A methionine, one of an adjacent pair on a helix, sits in the middle of the site considered here, with small and hydrophobic side chains around it and acidic ones farther out. The target is a DUF1844 domain-containing protein from an unclassified Candidatus Omnitrophota bacterium, possibly just one domain of it, and the binder is a 126-residue nanobody. All structures and binding effects described here are computational predictions, not laboratory measurements.

Target sequence: MEASFSLFITGLMMEALLSLGELEHPVTHKKESNFQHAKLLIDTLEMLHKKTRNNLSKDEEEALNSVLYDLRMRFVSKVSEGDNK

Starting nanobody: QVQLVESGGGLVQAGGSLRLSCAVSGRTSSTIPVGWFRQAPGKEREFVATIFWSVPIRLYADSVKGRFTISRDTAKNMVFLQMNSLKIEDTALYYCAVIVRYVYNYFDDPAYYDYWGQGTQVTVSS

Modelled complex:
Amino acid sequence: MEASFSLFITGLMMEALLSLGELEHPVTHKKESNFQHAKLLIDTLEMLHKKTRNNLSKDEEEALNSVLYDLRMRFVSKVSEGDNK
Amino acid sequence: QVQLVESGGGLVQAGGSLRLSCAVSGRTSSTIPVGWFRQAPGKEREFVATIFWSVPIRLYADSVKGRFTISRDTAKNMVFLQMNSLKIEDTALYYCAVIVRYVYNYFDDPAYYDYWGQGTQVTVSS
Repeated sequence: MEASFSLFITGLMMEALLSLGELEHPVTHKKESNFQHAKLLIDTLEMLHKKTRNNLSKDEEEALNSVLYDLRMRFVSKVSEGDNK
Repeated sequence: QVQLVESGGGLVQAGGSLRLSCAVSGRTSSTIPVGWFRQAPGKEREFVATIFWSVPIRLYADSVKGRFTISRDTAKNMVFLQMNSLKIEDTALYYCAVIVRYVYNYFDDPAYYDYWGQGTQVTVSS
């Protein structure tokens, strides 16, 4: 598997999903949350979006925008679940 | 508790085309990568392509780039593999599979996929 921008943001996305409790941990097989870490990963993707402005292919730009939208929606949903307790 | 069912395999002449389908049921998250793998007789299972449900990110093995296209229909929980310009070397049992746990960029490694279909045979003749 070769390095690419899409593969790189996929790695950050997967780590954010893990921190949001959306994926099982590979060792414990449990879903656990760390919302502070999840926010840092989302903020990192936002920073990359700014740093790569006008330097992404159409497919890369669409992928990054879609990842950010998806993670933001999940972050809000997960924080709201915690607040309802 | 994810179930996968492949279809669309068959016999095709070299240079021809086939479209494989993977019906995914029992999913609880739209973030799960879905991959296609293949296994020829006497060989190890090898990566073909992976797609993510919620984002338009697609990964391909070098051997199929430009010939195969992975796509999905999220409303129908379907993943497709359009195979064009088929070669005799593409003859294999094709499987779809999903990851439900965190993996760090091992989307091309079958050991990291948690649920598998039973496979659909593709045979390319000269």

Numbering runs sequentially along each chain, without an antibody scheme. Substitutions are always in the binder, and each design is compared with the parent, meaning the best design so far.

The first design is Ser29Met + Ile57Pro. Ser29 in CDR1 only grazes the target's Glu22, while Ile57 in CDR2 rests against target Thr10 and Ala63. The modelled interface deteriorates. Met29 finds no lasting partner, Pro57 lies against target Ser6 instead, and the binder's Phe52 and Val55 both lose target Met13. Proline may distort CDR2, though the two substitutions cannot be separated.

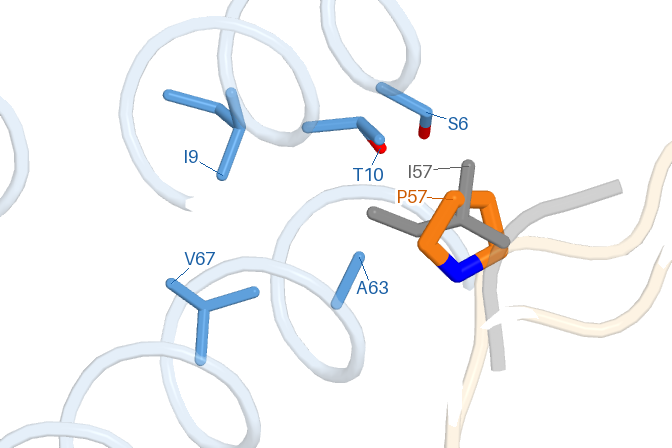
Ile57Pro near target Ser6, Thr10 and Ala63, with the old side chain in gray, the new one in orange and target residues in blue. Here and below, any dashes link polar atoms that lie close in one sampled model; the description keeps to bonds found in a majority of the models.

Thr31Asp changes a CDR1 residue that leans on the target's Leu17 and Arg74. Computed binding stays about level. Asp31 sits near the like charge of target Asp70, and the binder's Ser30 trades its hydrogen bond to Arg74 for one to the Glu22 backbone, while Ser29 picks up Arg74. The rearrangement may offset the repulsion.

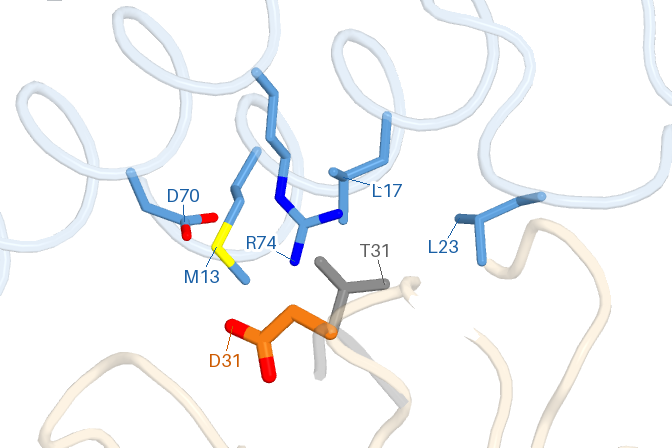
Thr31Asp with target Leu17, Asp70 and Arg74.

Val55Asn replaces a CDR2 side chain nestled among target Met13, Ser66 and Val67. This design underperforms in silico. Its placement on the target is too uncertain to read contacts from, but a polar amide plausibly suits this largely nonpolar spot less well than valine.

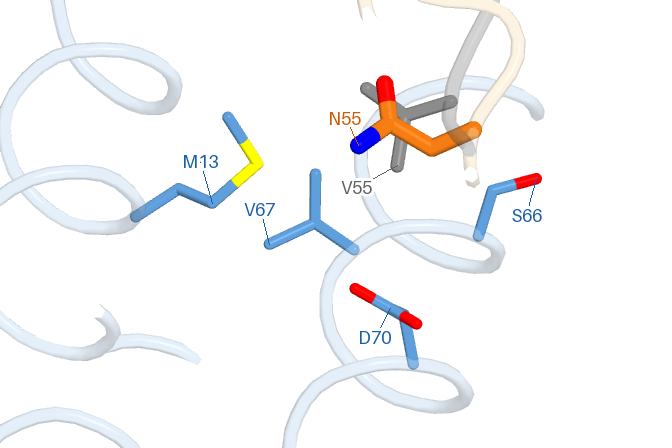
Val55Asn with target Met13, Ser66 and Val67.

In Ser29Arg + Asp108Ser, the serine is the one at the edge of target Glu22, and the CDR3 aspartate lies against target Met1. The modelled interface is essentially unchanged. Arg29 forms no persistent contact, Ser108 still touches Met1, and the binder's Ser54 gains a hydrogen bond to target Asp70. The Met1 contact does not seem to require a negative charge.

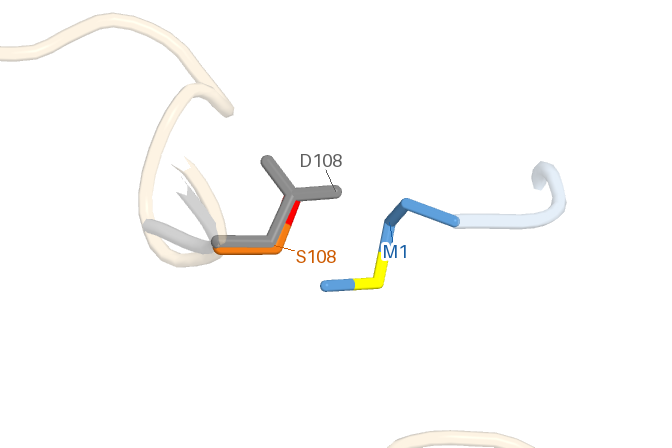
Asp108Ser beside target Met1.

Pro56Ile + Tyr102Gly alters two loops. Pro56 in CDR2 touches target Glu62, Ala63 and Ser66, while Tyr102 in CDR3 covers Met14, Glu15, Leu18 and Pro26 and pairs backbone to backbone with Glu24. In silico, the design performs about like the parent. Gly102 keeps only the backbone pairing, and Ile56 touches Ser66 and forms a backbone hydrogen bond with it. Either the tyrosine ring matters less than its footprint suggests, or a gain at 56 masks its loss.

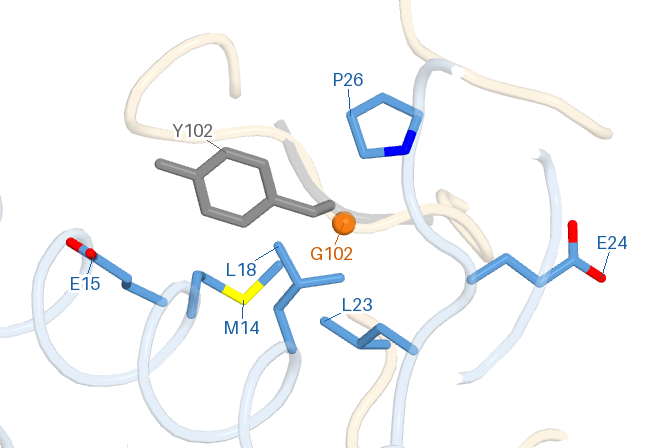
Tyr102Gly with target Met14, Glu15, Leu18, Glu24 and Pro26.

Val100Pro + Phe107Met falls entirely within CDR3. Val100 makes a main-chain hydrogen bond with the target's Glu24, and Phe107 lies across Leu7, Thr10 and Met14. Computed binding drops sharply, and no reliable bound arrangement emerges. Proline has no amide hydrogen and restricts the backbone, while methionine lacks the flat face of a ring, so either could be responsible.

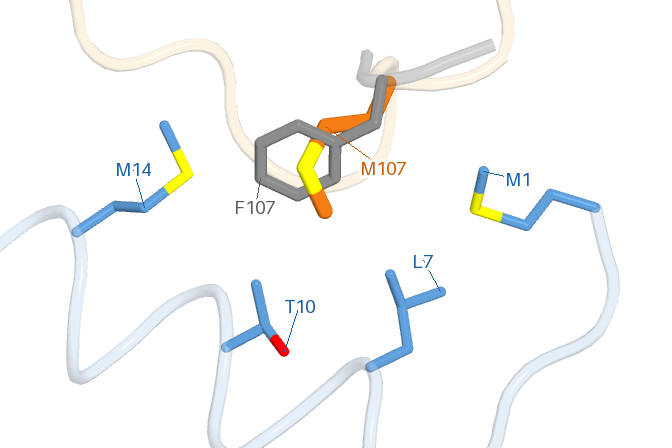
Phe107Met with target Leu7, Thr10 and Met14.

Pro33Ala + Pro56Leu removes two prolines, one in CDR1 against target Met14 and the other in CDR2 against Glu62, Ala63 and Ser66. The modelled interface improves greatly, and this design becomes the parent. Leu56 touches Glu62 and Ser66 and makes a backbone hydrogen bond with Ser66, as isoleucine did. Ala33 has no regular partner, but its neighbor Ile32 now settles on target Met14 and Leu23, and the binder's Tyr102 hydrogen-bonds to Glu15. Some contacts go, including the bond from Ser30 to target Arg74. Freeing the backbone probably lets the loops seat better, although neither substitution can be credited alone.

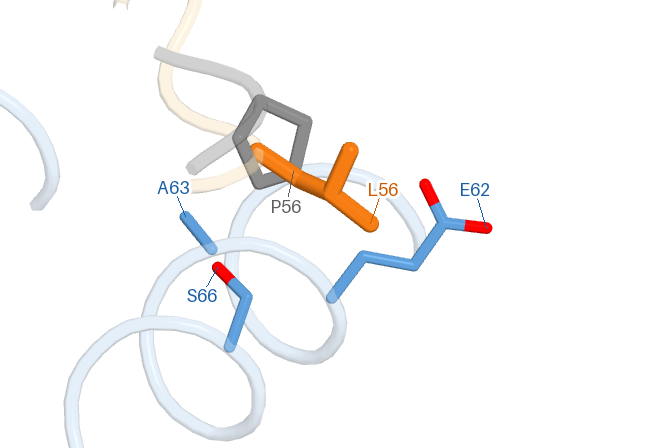
Pro56Leu with target Glu62, Ala63 and Ser66.

Next is Ile32Phe + Asp108Arg. In the new parent, Ile32 contacts target Met14 and Leu23, and Asp108 both touches Met1 and hydrogen-bonds to its backbone. The design underperforms badly in silico. Phe32 keeps only Met14, and Arg108 stays by Met1 without the hydrogen bond. The binder's Phe47 and Leu59 also lose Met1, and Tyr102 loses its bond to Glu15. Added bulk and charge reversal are both possible causes.

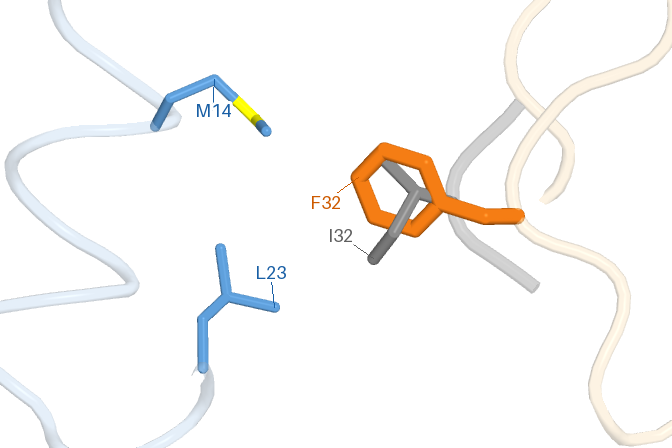
Ile32Phe with target Met14 and Leu23.

Leu59Ile + Asp108Ile changes two residues that touch the target's Met1, one from CDR2 and the other, with its hydrogen bond, from CDR3. Computed binding goes down. Ile59 no longer holds the target, and Ile108 touches Met1 but cannot form that side-chain bond. The binder's Phe47 loses Met1 and Phe107 loses Leu7, suggesting that the pair loosens the grip on the target's N-terminal end.

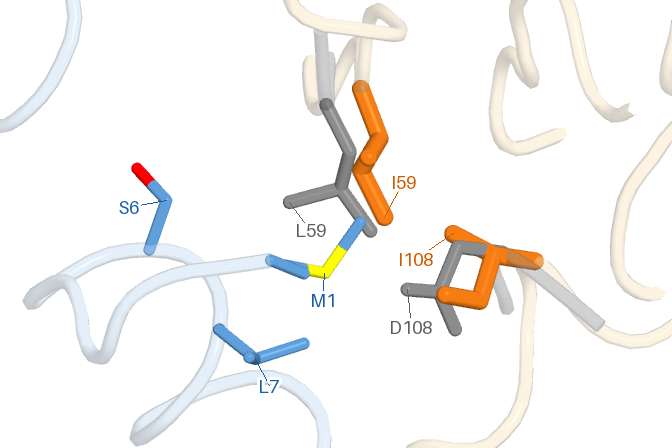
Leu59Ile + Asp108Ile with target Met1, Ser6 and Leu7.

Val55Ser shrinks the valine, which now sits among target Met13, Ser66, Val67 and Asp70. The modelled interface deteriorates. Ser55 retains Ser66 and Val67 but lets go of the other two, and the binder's Ile57 shifts toward Ser6 and Met13. Together with the asparagine result, this points to a preference for a nonpolar side chain at 55.

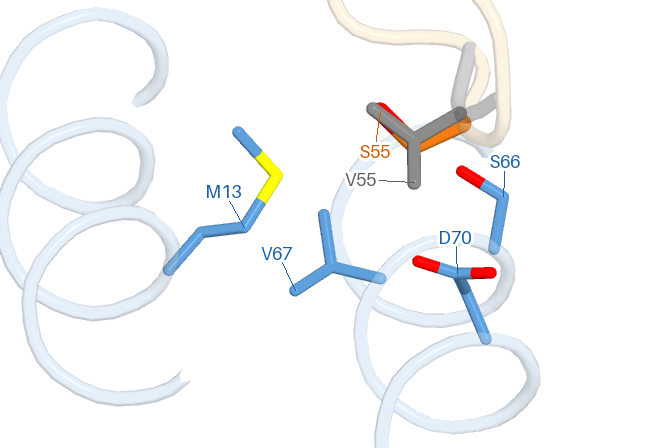
Val55Ser with target Met13, Ser66, Val67 and Asp70.

Ser54Phe puts a ring on a CDR2 residue that only skims target Asp70 and Arg74. The design underperforms the parent in silico. Phe54 engages that pair no more closely than serine did, and the binder's Ile57 gains target Ile9. The contacts do not explain the decline, though an exposed hydrophobic ring beside charged residues may be unfavorable.

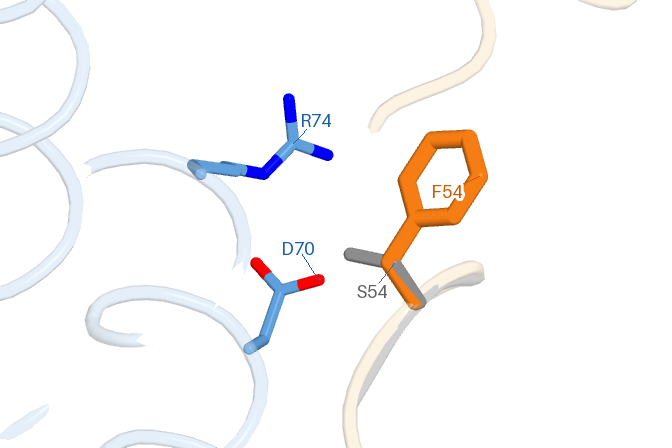
Ser54Phe near target Asp70 and Arg74.

Ser54Arg replaces the same serine, on the fringe of Asp70 and Arg74, with a positive side chain. Computed binding hardly moves. Arg54 reaches both target residues and forms a salt bridge with Asp70, but it also approaches the positive Arg74. Attraction and repulsion probably cancel.

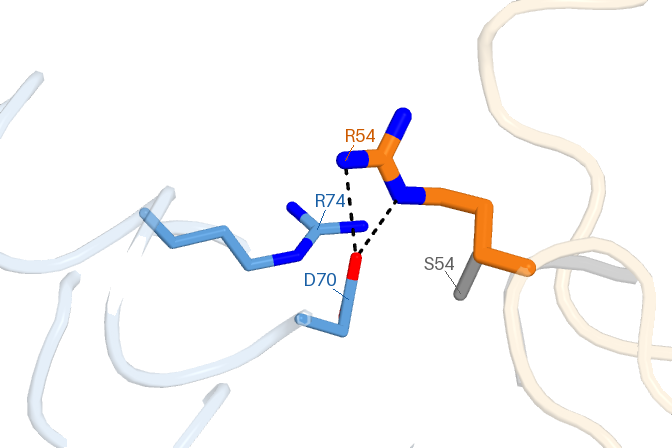
Ser54Arg near target Asp70 and Arg74.

Leu56Phe + Leu59Gly swaps out two CDR2 leucines, the first against target Glu62 and Ser66 and the second against Met1. The modelled interface deteriorates severely. Phe56 keeps Ser66 and the backbone hydrogen bond but loses Glu62, and Gly59 makes no stable contact. The binder's Phe107 leaves target Thr10 and picks up Met1, possibly moving into space the leucine vacated. The loss could come from either position.

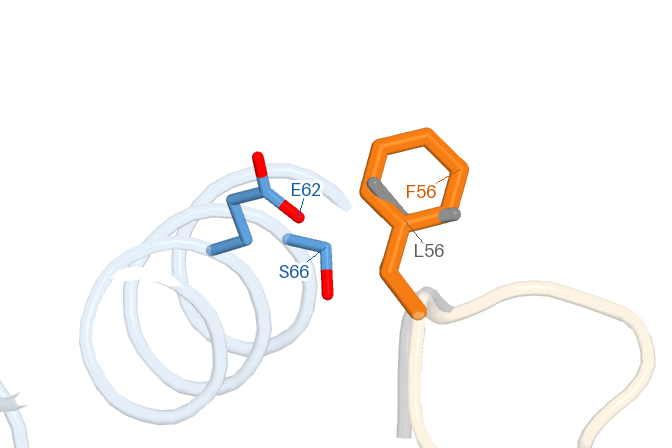
Leu56Phe with target Glu62 and Ser66.

Ile57Asn makes a polar residue of the isoleucine that meets target Thr10, Ala63 and Val67. Design and parent come out about even in silico. Asn57 hydrogen-bonds to Thr10 and still touches Ala63. Elsewhere the binder's Tyr104 gains Gly11 and Glu15, while Leu59 loses Met1. The threonine hydroxyl gives the amide a partner, which may make up for the lost packing.

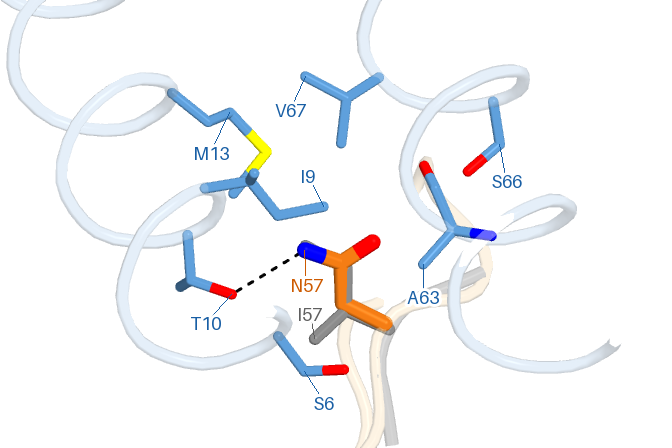
Ile57Asn with target Thr10, Ala63 and Val67.

Phe52Ala removes the CDR2 ring that lies over target Thr10 and Met13. Computed binding falls steeply. Ala52 keeps neither contact, and the binder's Leu59 loses Met1, although Phe107 regains Met14. As a lone substitution, this is good evidence that the ring's coverage of the helix is central to the modelled interface.

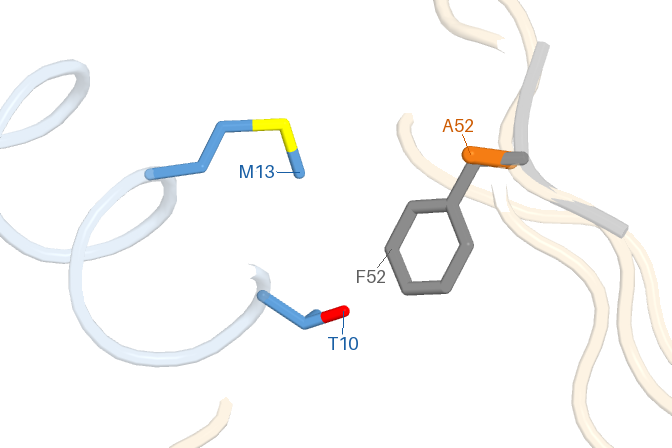
Phe52Ala with target Thr10 and Met13.

Phe107Tyr adds a hydroxyl to the CDR3 ring resting on target Leu7 and Thr10. It outperforms the parent in silico and is carried forward. Tyr107 touches the same residues with no new hydrogen bond to the target, so the contacts leave the gain unexplained. The hydroxyl may simply suit a partly exposed ring edge.

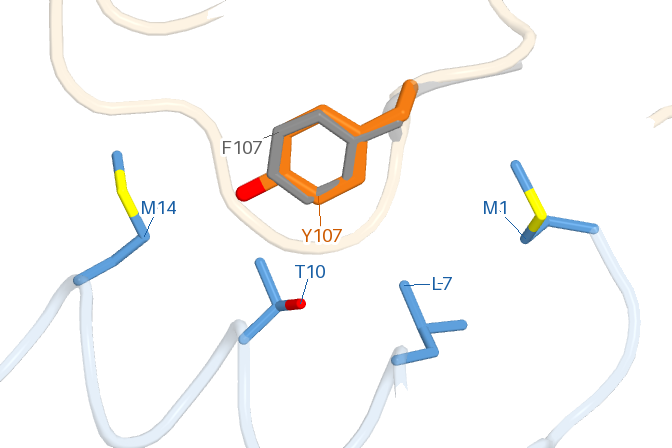
Phe107Tyr with target Leu7, Thr10 and Met14.

Ile32Phe now appears alone, on the Tyr107 parent, where the isoleucine still touches target Met14 and Leu23. The modelled interface deteriorates markedly. Phe32 keeps both partners and even adds Leu17, so touching more residues does not guarantee a better fit. The rigid ring may be the wrong size or shape here, and it could account for the earlier drop with Asp108Arg.

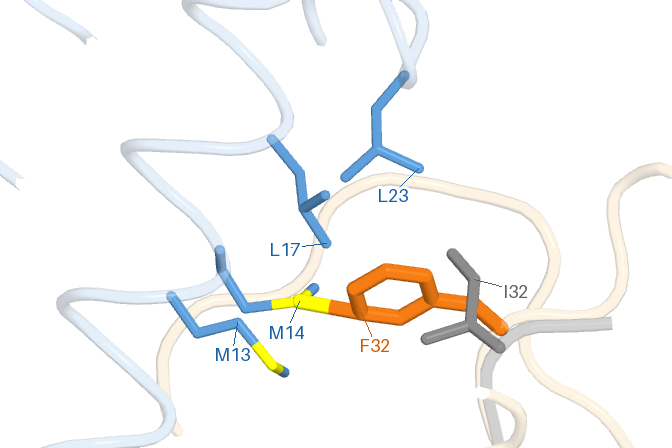
Ile32Phe with target Met14, Leu17 and Leu23.

Thr31Ile + Tyr112Glu changes a CDR1 residue and a CDR3 residue, neither of which consistently touches the target in this parent. Computed binding goes up, and both substitutions are kept. Ile31 and Glu112 make no lasting target contact either. An indirect effect on loop shape is possible, but the contacts offer no explanation and do not single out one substitution.

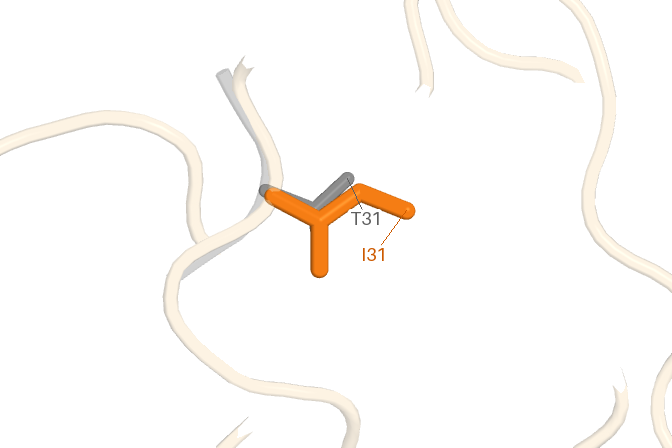
Thr31Ile, with no target residue near enough to be drawn.

That design, Thr31Ile + Pro33Ala + Pro56Leu + Phe107Tyr + Tyr112Glu relative to the start, is the best overall. It far outperforms the starting nanobody in silico, and its interface is predicted with confidence.

Final nanobody: QVQLVESGGGLVQAGGSLRLSCAVSGRTSSIIAVGWFRQAPGKEREFVATIFWSVLIRLYADSVKGRFTISRDTAKNMVFLQMNSLKIEDTALYYCAVIVRYVYNYYDDPAEYDYWGQGTQVTVSS

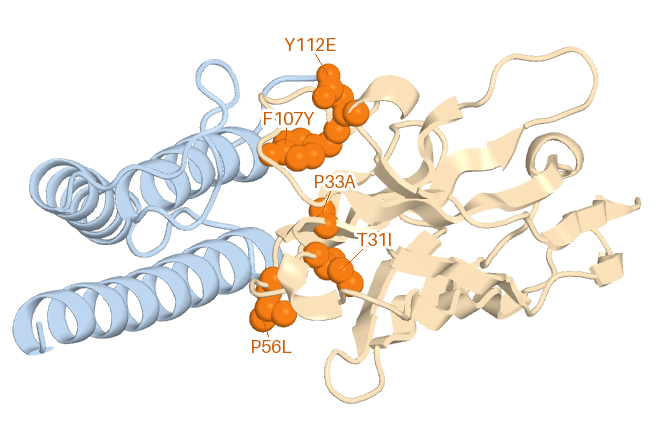
The final complex, with the target in pale blue, the binder in pale orange and the side chains that differ from the start as orange spheres.

For this target, the predictions favor well-fitted nonpolar coverage of the helix bearing Leu7, Thr10, Met13 and Met14. On the binder, that means a phenylalanine ring at 52 over Thr10 and Met13, a compact hydrophobe such as valine at 55 between Met13 and Val67, and isoleucine at 32 against Met14 and Leu23. At 107, over Leu7 and Thr10, tyrosine is preferred to phenylalanine. Replacing the prolines at 33 and 56 with alanine and leucine gives the largest computed gain, supported only as a pair, as is the gain from Ile31 with Glu112.

Around that core, the binder's Phe47, Leu59 and Asp108 hold the target's Met1, and Tyr102 covers Met14, Leu18 and Pro26 while hydrogen-bonding to Glu15, though their individual contributions are unresolved. Position 57 accepts isoleucine or a hydrogen-bonding asparagine, and a salt bridge from 54 brings no net predicted benefit. The models argue against phenylalanine at 32 or 54, polar residues at 55 and trimming the ring at 52. More tentatively, since these changes come only in pairs, they also discourage proline at 57 or 100 and replacing Leu59.